Nanobody design against the succinoglycan biosynthesis protein ExoI

The nanobody in this study covers a surface of ExoI from Rhodobacterales that is built from helices, strands and a loop. The helices present alanines, aromatic rings and a leucine, while the strands and loop offer a tyrosine and several polar or acidic side chains. Nothing here comes from a binding experiment: structures and outcomes alike are computed.

Target sequence: MKRILTAASFILATTALAGGTYVRDADTIVVDGTPVRLNGVDAPELGTRSGRNAKRWMVNYLRGKTVTCDLNGERTYDRWVGVCYADGQDVGAAVIAAGHALDCPRYSGGRYRKLETAAAKSRLKRAGYCR

Starting nanobody: QVQLQESGGGLVQAGGSLRLSCTYSGQTSSILSMGWFRQAPGKERETVATISFYSDRTQYADAVKGRFTISRDNAKDTVYLEMNSLKPEDTAVYYCASSTVTSDGKPLWNWGQGTQVTVSS

In silico complex, binder last:
Amino acid sequence: MKRILTAASFILATTALAGGTYVRDADTIVVDGTPVRLNGVDAPELGTRSGRNAKRWMVNYLRGKTVTCDLNGERTYDRWVGVCYADGQDVGAAVIAAGHALDCPRYSGGRYRKLETAAAKSRLKRAGYCR
Amino acid sequence: QVQLQESGGGLVQAGGSLRLSCTYSGQTSSILSMGWFRQAPGKERETVATISFYSDRTQYADAVKGRFTISRDNAKDTVYLEMNSLKPEDTAVYYCASSTVTSDGKPLWNWGQGTQVTVSS
Repeated sequence: MKRILTAASFILATTALAGGTYVRDADTIVVDGTPVRLNGVDAPELGTRSGRNAKRWMVNYLRGKTVTCDLNGERTYDRWVGVCYADGQDVGAAVIAAGHALDCPRYSGGRYRKLETAAAKSRLKRAGYCR
Repeated sequence: QVQLQESGGGLVQAGGSLRLSCTYSGQTSSILSMGWFRQAPGKERETVATISFYSDRTQYADAVKGRFTISRDNAKDTVYLEMNSLKPEDTAVYYCASSTVTSDGKPLWNWGQGTQVTVSS
């Protein structure tokens, strides 16, 4: 008697964007197979509604754009740390200006602080390690 | 909102140079990038060059690479387009624009009124 439960391999539906870009969450994008952690960006965790909304925003923002990244040589787990550009636009600046993330000044040096919206500052909690 | 004031256009002979200036004022903390665009008679407006305010990363149309340079002077709240080795094909109305992004991810450009550049042979 054979029990063959073939675990269906769920290939998670990736949000495929032009040029091989995939969004893991609002502070992590995969560009040409390389996962990049956006330096200085503090996005809500994906398991929260704010995190899911921020991911959805990032998918919409990157659709149809050419994405390139400047990596700074740092790694964190399976990710490289860097700054990414979508048609010349700093992606980290854009997600913060849109109200979906906060500046992480410990890593950014305050780079994005003036882009933070009042609504995002009241709604989102900055991670303790960003201070 | 952001106000944009362009200057520096004019008539120049082929091979000549011009420098366009765009001074920005108002609610400038929302600016993510600025750029120069152009529209020749009978053609669609096209991107010439852009500069990101958050990295000084620049991008250029292929037709102007090596001849045009975009730059920013933070002390003067001004973005420049240095145009060298001008060709008759560069004749167009040149527009300065600033960009921000909406909460649903779409770009929003604010446009200047444009300045005419005419390159004679």

Numbering runs sequentially along each chain, without an antibody scheme. At the start, binder Leu32 in CDR1, Tyr54 in CDR2 and Val101 in CDR3 lie against the target's helices, while binder Ser33 and Ser99 hydrogen-bond to the target's Gln89. Every replacement is in the binder, and each trial is compared with the reference, the best design up to that point.

Trial 1. What does Ser30Ile do in CDR1?

Prediction: Affinity is essentially unchanged. Neither serine nor isoleucine makes a lasting contact with the target, so the added nonpolar surface appears to go unused. The starting design remains the reference.

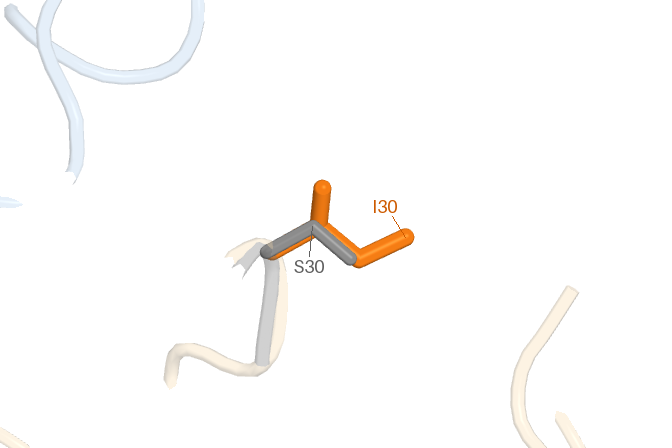
Ser30Ile, with the old side chain gray and the new one orange; target residues, blue in these close-ups, are too distant to be drawn here. Here and below, any dashes link polar atoms that lie close in one sampled model; the text follows the consensus of the predictions, so the two can differ.

Trial 2. What happens when Ser29Phe and Ser30Ile in CDR1 join Arg57Lys in CDR2 and Pro107Val in CDR3?

Prediction: Affinity increases, and all four replacements enter the reference. Val107 settles against the target's Trp57, Tyr61 and Ala94, a nonpolar patch that proline did not engage. Lys57 hydrogen-bonds to target Tyr85, where arginine packed on that ring and bonded to target Thr68. Phe29 and Ile30 make no stable contact. The valine is a plausible contributor, but the binder also shifts position, and no single replacement can take the credit.

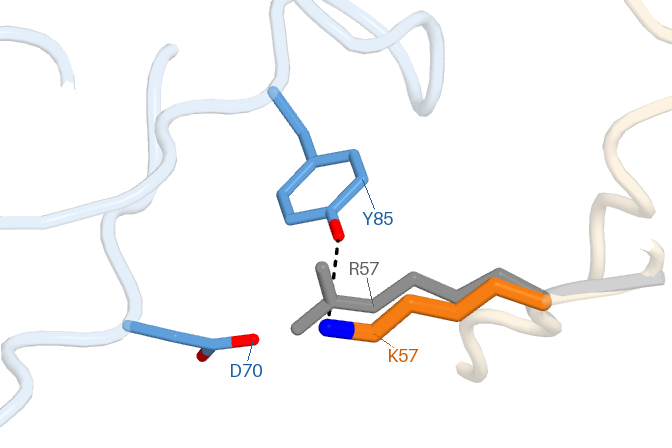
Arg57Lys near target Asp70 and Tyr85, with the old binder laid onto the new pose.

Trial 3. How does the binder respond to Phe53Arg in CDR2 with Val101Leu in CDR3?

Prediction: Affinity decreases sharply, and no reliable binding arrangement emerges. Val101 rested on target Ala97, while Phe53 had no regular partner on the target. Leucine might crowd the helix, or arginine might disturb its own loop, but the two cannot be separated. Neither is kept.

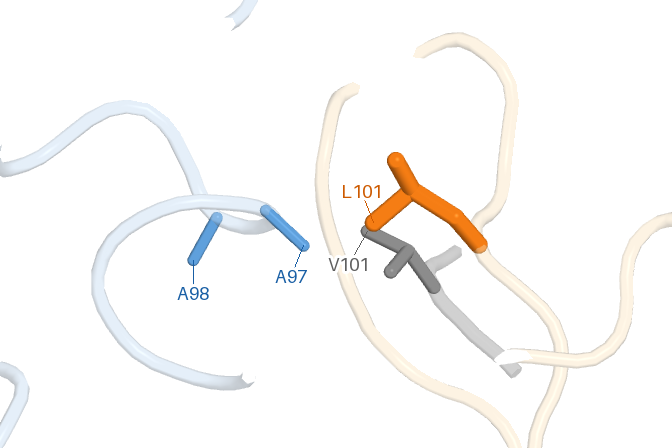
Val101Leu beside target Ala97 and Ala98, with the variant laid onto the earlier design's pose.

Trial 4. What follows from Thr50Ala and Tyr54Ala, both in CDR2?

Prediction: There is a large decrease in affinity, so the reference stands. Thr50 hydrogen-bonded to the backbone of target Gly88, which alanine only grazes. Tyr54 bonded to target Asp90 and lay against Ala93, Tyr112 and Leu115; of these, Ala54 reaches only Tyr112. Losing both hydroxyls and the ring's broad surface probably leaves the site poorly filled.

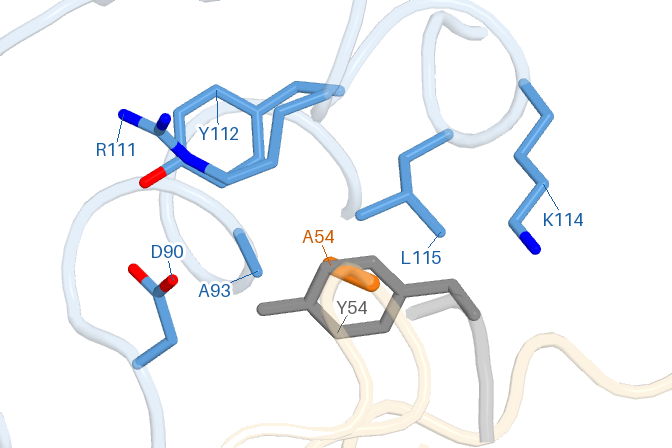
Tyr54Ala among target Asp90, Ala93, Arg111, Tyr112 and Leu115.

Trial 5. What is the effect of Trp109Leu in CDR3?

Prediction: Affinity decreases, and tryptophan stays. It only brushed the target's loop at Asp87, Gly88 and Gln89, and leucine loses even that. Such light contact hardly explains the result; the large ring may also support the shape of CDR3.

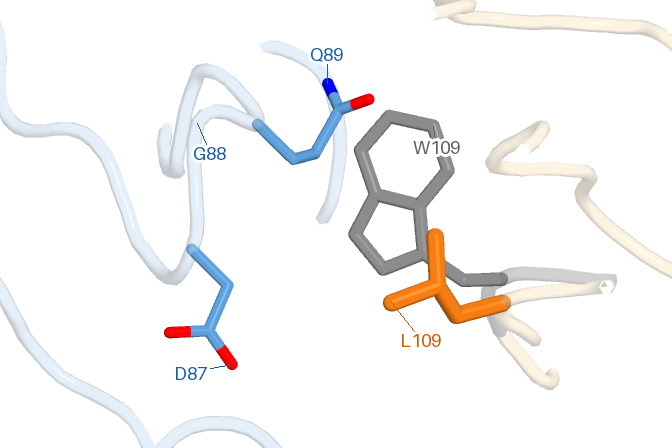
Trp109Leu by target Asp87, Gly88 and Gln89.

Trial 6. What comes of Thr100Ile and Lys106Ile together in CDR3?

Prediction: Affinity increases, making this design the reference. Neither position holds a steady contact with the target before or after, so the contacts do not explain the gain. Isoleucines could influence how the loop sits, but that is conjecture.

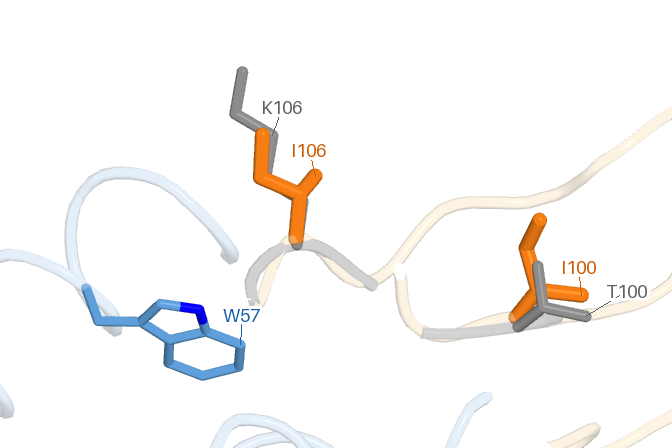
Thr100Ile and Lys106Ile, with target Trp57.

Trial 7. What does the reversal Lys57Arg do in CDR2?

Prediction: Affinity stays about level, and lysine is retained. In this reference Lys57 has no consistent target partner. Arginine brings its positive charge near target Arg111, and binder Gln59 loses a hydrogen bond to target Tyr85, yet neither has an evident cost. Either basic side chain seems acceptable.

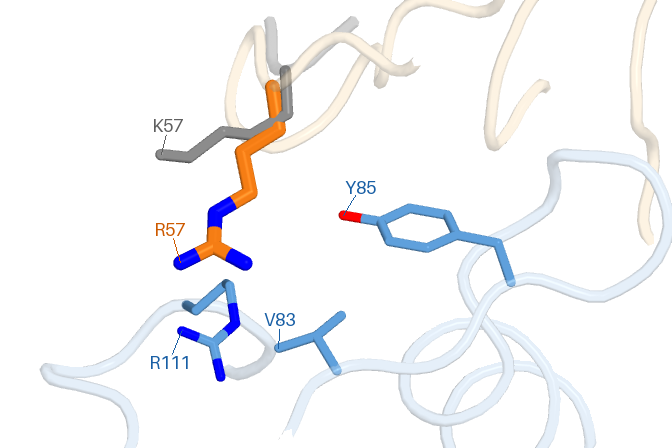
Lys57Arg near target Val83, Tyr85 and Arg111.

Trial 8. How does Leu32Pro in CDR1 fare?

Prediction: Affinity decreases steeply, with no dependable model of the complex, and leucine is kept. Leu32 nestled against target Gln89, Ala97 and Leu115. Proline has less reach and restricts the backbone, so it may both remove this packing and distort CDR1.

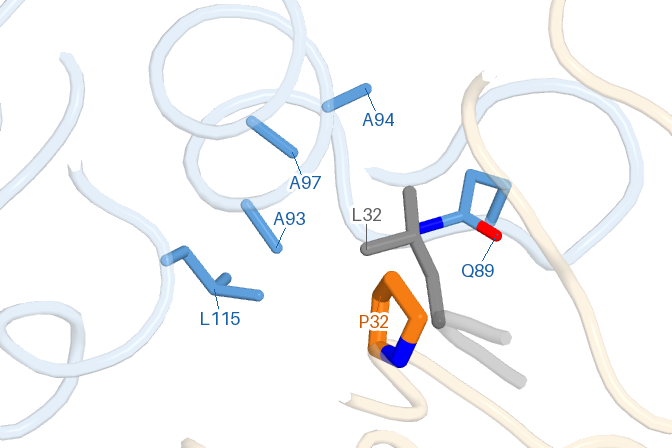
Leu32Pro with target Gln89, Ala93, Ala94, Ala97 and Leu115.

Trial 9. What results from Thr50His and Gln59Phe in CDR2, combined with Gly105Ile and Val107Ile in CDR3?

Prediction: A large decrease in affinity leaves the reference in place. His50 hydrogen-bonds to the backbone of target Asp87 instead of Gly88. Phe59 lies against target Tyr85 and Gly88 but cannot make glutamine's bond to Tyr85. Ile105 touches target Ala98 and gives up glycine's backbone bond to target Trp57, while Ile107 keeps valine's partners. Binder Ser33 also loses its bond to target Gln89. The new packing may not repay the lost hydrogen bonds, though no one replacement can be blamed.

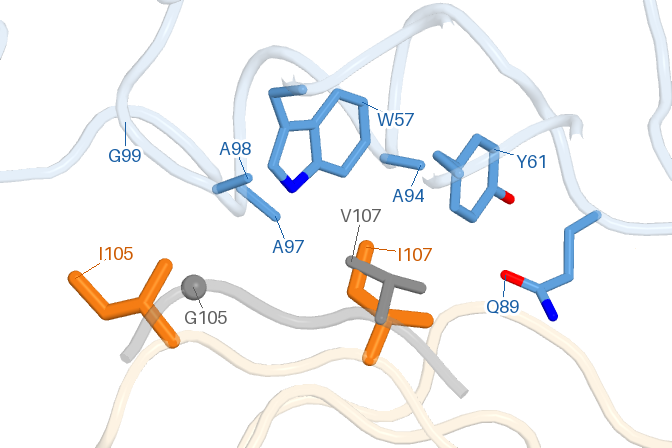
Gly105Ile and Val107Ile near target Trp57, Tyr61, Ala94 and Ala98.

Trial 10. What do Ser99Val and Gly105Trp do in CDR3?

Prediction: Affinity decreases greatly, and both are dropped. Val99 touches target Gln89 but lacks the hydroxyl that bonded to it. Trp105 reaches target Ala98 and Thr117, and the backbone bond to target Trp57 disappears again. Bulk at position 105 may push the loop out of place, although it is never tested alone.

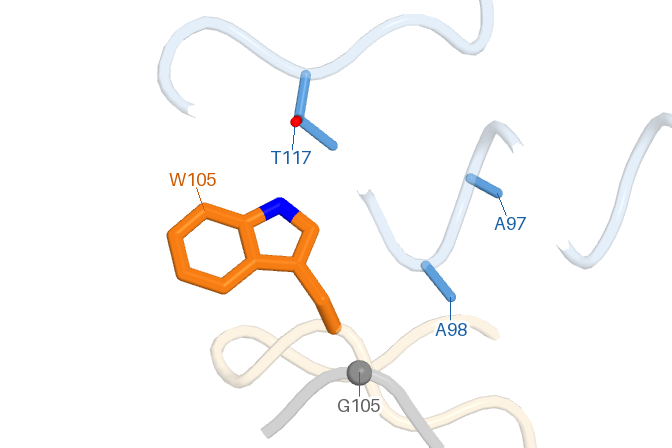
Gly105Trp beside target Ala97, Ala98 and Thr117.

Trial 11. What happens with Leu32Phe and Ser33Asp in CDR1, plus Thr50Tyr and Tyr54Pro in CDR2?

Prediction: The binder suffers a large decrease in affinity, and none of these is carried forward. Phe32 still packs on the target, trading Ala97 for Ala93 and Ala94. Asp33, Tyr50 and Pro54 lose their predecessors' hydrogen bonds to target Gln89, Gly88 and Asp90, respectively. Proline also leaves target Ala93 and Leu115, and the whole binder moves. The damage may well be shared.

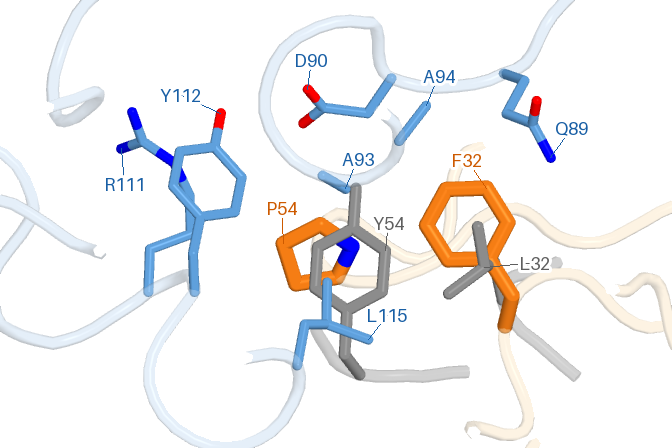
Leu32Phe and Tyr54Pro among target Gln89, Asp90, Ala93, Tyr112 and Leu115.

Trial 12. How does Tyr54Met in CDR2 play out alongside Ser99Pro in CDR3?

Prediction: Affinity hardly changes, and the reference is unaltered. Methionine covers the same target residues as tyrosine, Asp90, Ala93, Tyr112 and Leu115, without the bond to Asp90. Pro99 only skims target Gln89, to which serine bonded. The binder shifts, and its Thr50 lets go of target Gly88. This suggests that filling the site at position 54 matters more than these particular hydrogen bonds.

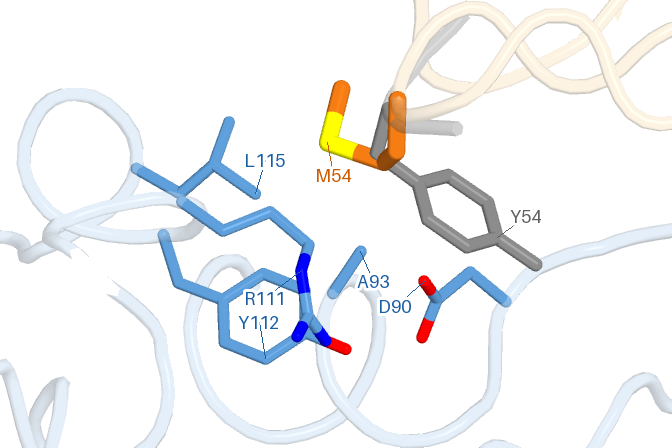
Tyr54Met with target Asp90, Ala93, Tyr112 and Leu115, the old binder laid onto the new pose.

Trial 13. What is the outcome of Thr50Leu in CDR2 with Ser99Thr in CDR3?

Prediction: Affinity decreases, so neither is adopted. Leu50 still touches target Gly88 but cannot make threonine's bond to its backbone. Thr99 preserves the bond to target Gln89 and adds packing, while binder Trp109 loses its hold on target Asp87 and Gln89. Larger side chains may fit this loop less well, since the previous trial lost the Gly88 bond without a net penalty.

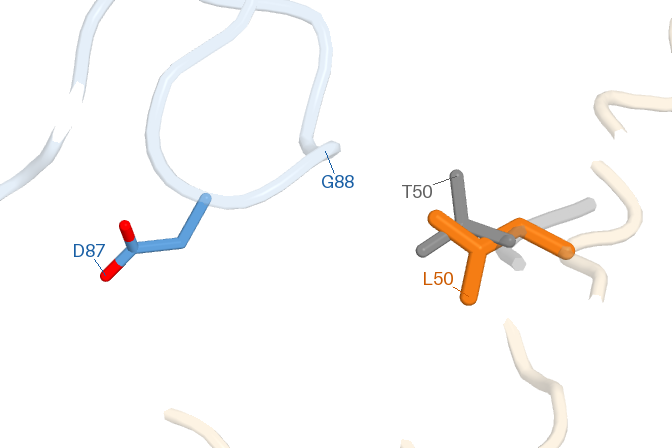
Thr50Leu next to target Asp87 and Gly88.

Trial 14. What about Tyr54Asp in CDR2 together with Ser99Phe in CDR3?

Prediction: Affinity decreases by a wide margin, and the complex cannot be modelled with confidence. The reference stays. Aspartate would put a short, negative side chain beside target Asp90 and the nonpolar surface that tyrosine covered. Phenylalanine would put a bulky ring where serine bonded to target Gln89. Either could be disruptive.

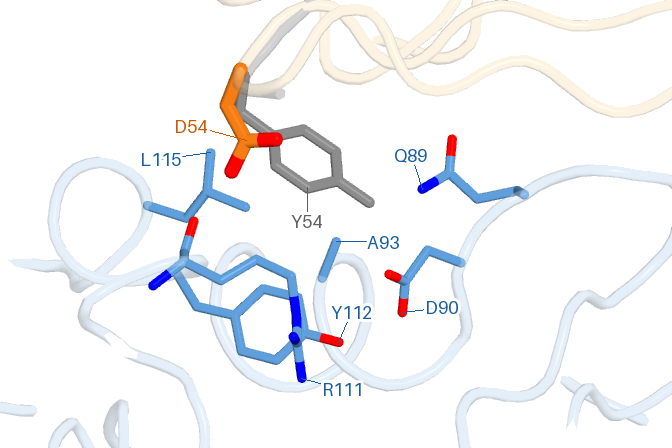
Tyr54Asp near target Asp90, Ala93, Tyr112 and Leu115, with the variant laid onto the earlier design's pose.

Trial 15. What does Ser33Gly do in CDR1?

Prediction: Affinity increases, and the glycine design becomes the reference. Gly33 uses its backbone to bond to target Gln89, serine's former partner, and the backbone of binder Ile51 now bonds to Gln89 too. As the binder shifts, its Leu32 moves from target Gln89, Ala97 and Leu115 onto Ala93 and Ala94. Removing the side chain probably makes room for Gln89 to meet the binder's main chain.

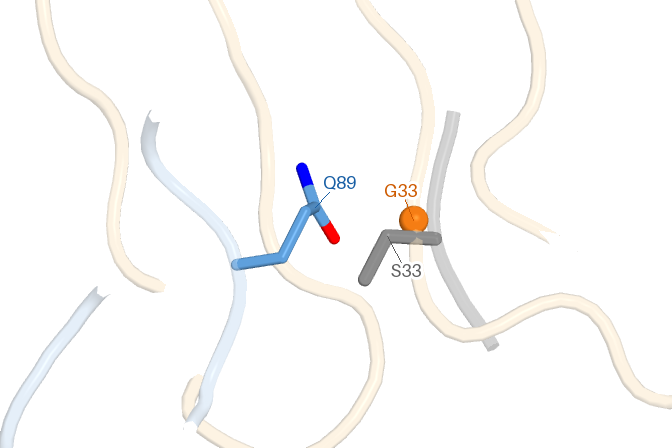
Ser33Gly beside target Gln89.

Trial 16. What follows from Lys57Met in CDR2?

Prediction: Affinity decreases, and lysine remains. In the current reference, Lys57 forms a salt bridge with target Asp70 and lies along Tyr85. Methionine is similar in length but uncharged, and merely brushes target Tyr85 and Arg111. Given the earlier tolerance of arginine, positive charge seems to be the useful feature.

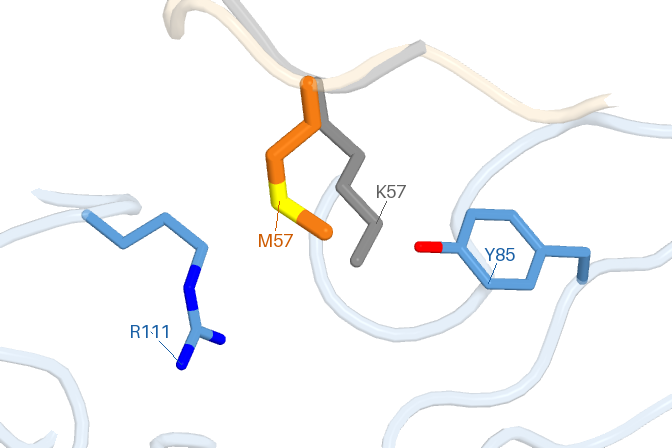
Lys57Met near target Tyr85 and Arg111, with the old binder laid onto the new pose.

The best design overall comes from trial 15 and carries Ser29Phe, Ser30Ile, Ser33Gly, Arg57Lys, Thr100Ile, Lys106Ile and Pro107Val. Its predicted affinity is far above the starting design's, and its interface is modelled with confidence.

Final nanobody: QVQLQESGGGLVQAGGSLRLSCTYSGQTFIILGMGWFRQAPGKERETVATISFYSDKTQYADAVKGRFTISRDNAKDTVYLEMNSLKPEDTAVYYCASSIVTSDGIVLWNWGQGTQVTVSS

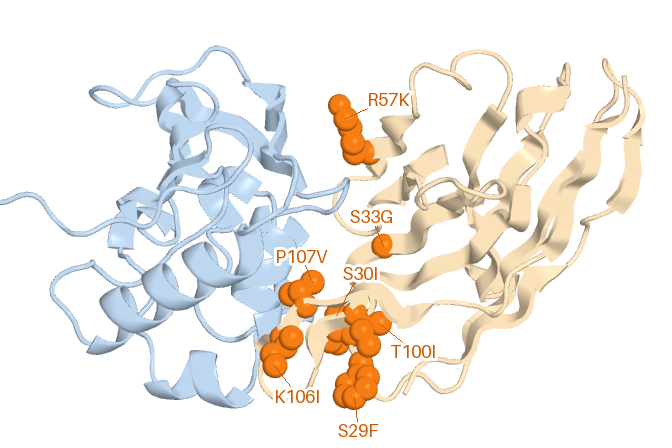
The whole final complex, with the target pale blue, the binder pale orange and side chains that differ from the start as orange spheres.

On the target's helices, the predictions favor nonpolar coverage: binder Leu32 on Ala93 and Ala94, Val101 on Ala97 and Ala98, and Val107 on Trp57 and Tyr61. Binder position 54 appears to need a large, uncharged side chain against target Ala93, Tyr112 and Leu115, with tyrosine retained and methionine tolerated in one pairing.

Around target Gln89, they favor glycine at binder position 33, which allows backbone hydrogen bonds, and keeping Trp109. They also favor a positive charge at binder position 57, near target Asp70 and Tyr85, and keeping Gly105, whose backbone bonds to target Trp57.

The clearest things to avoid in the binder are Pro32, Leu109 and Met57, each of which lowers predicted affinity by itself. Alanine, proline or aspartate at 54, bulk at 99 or 105, and replacements of Thr50 also warrant caution, though that evidence comes only from combined changes.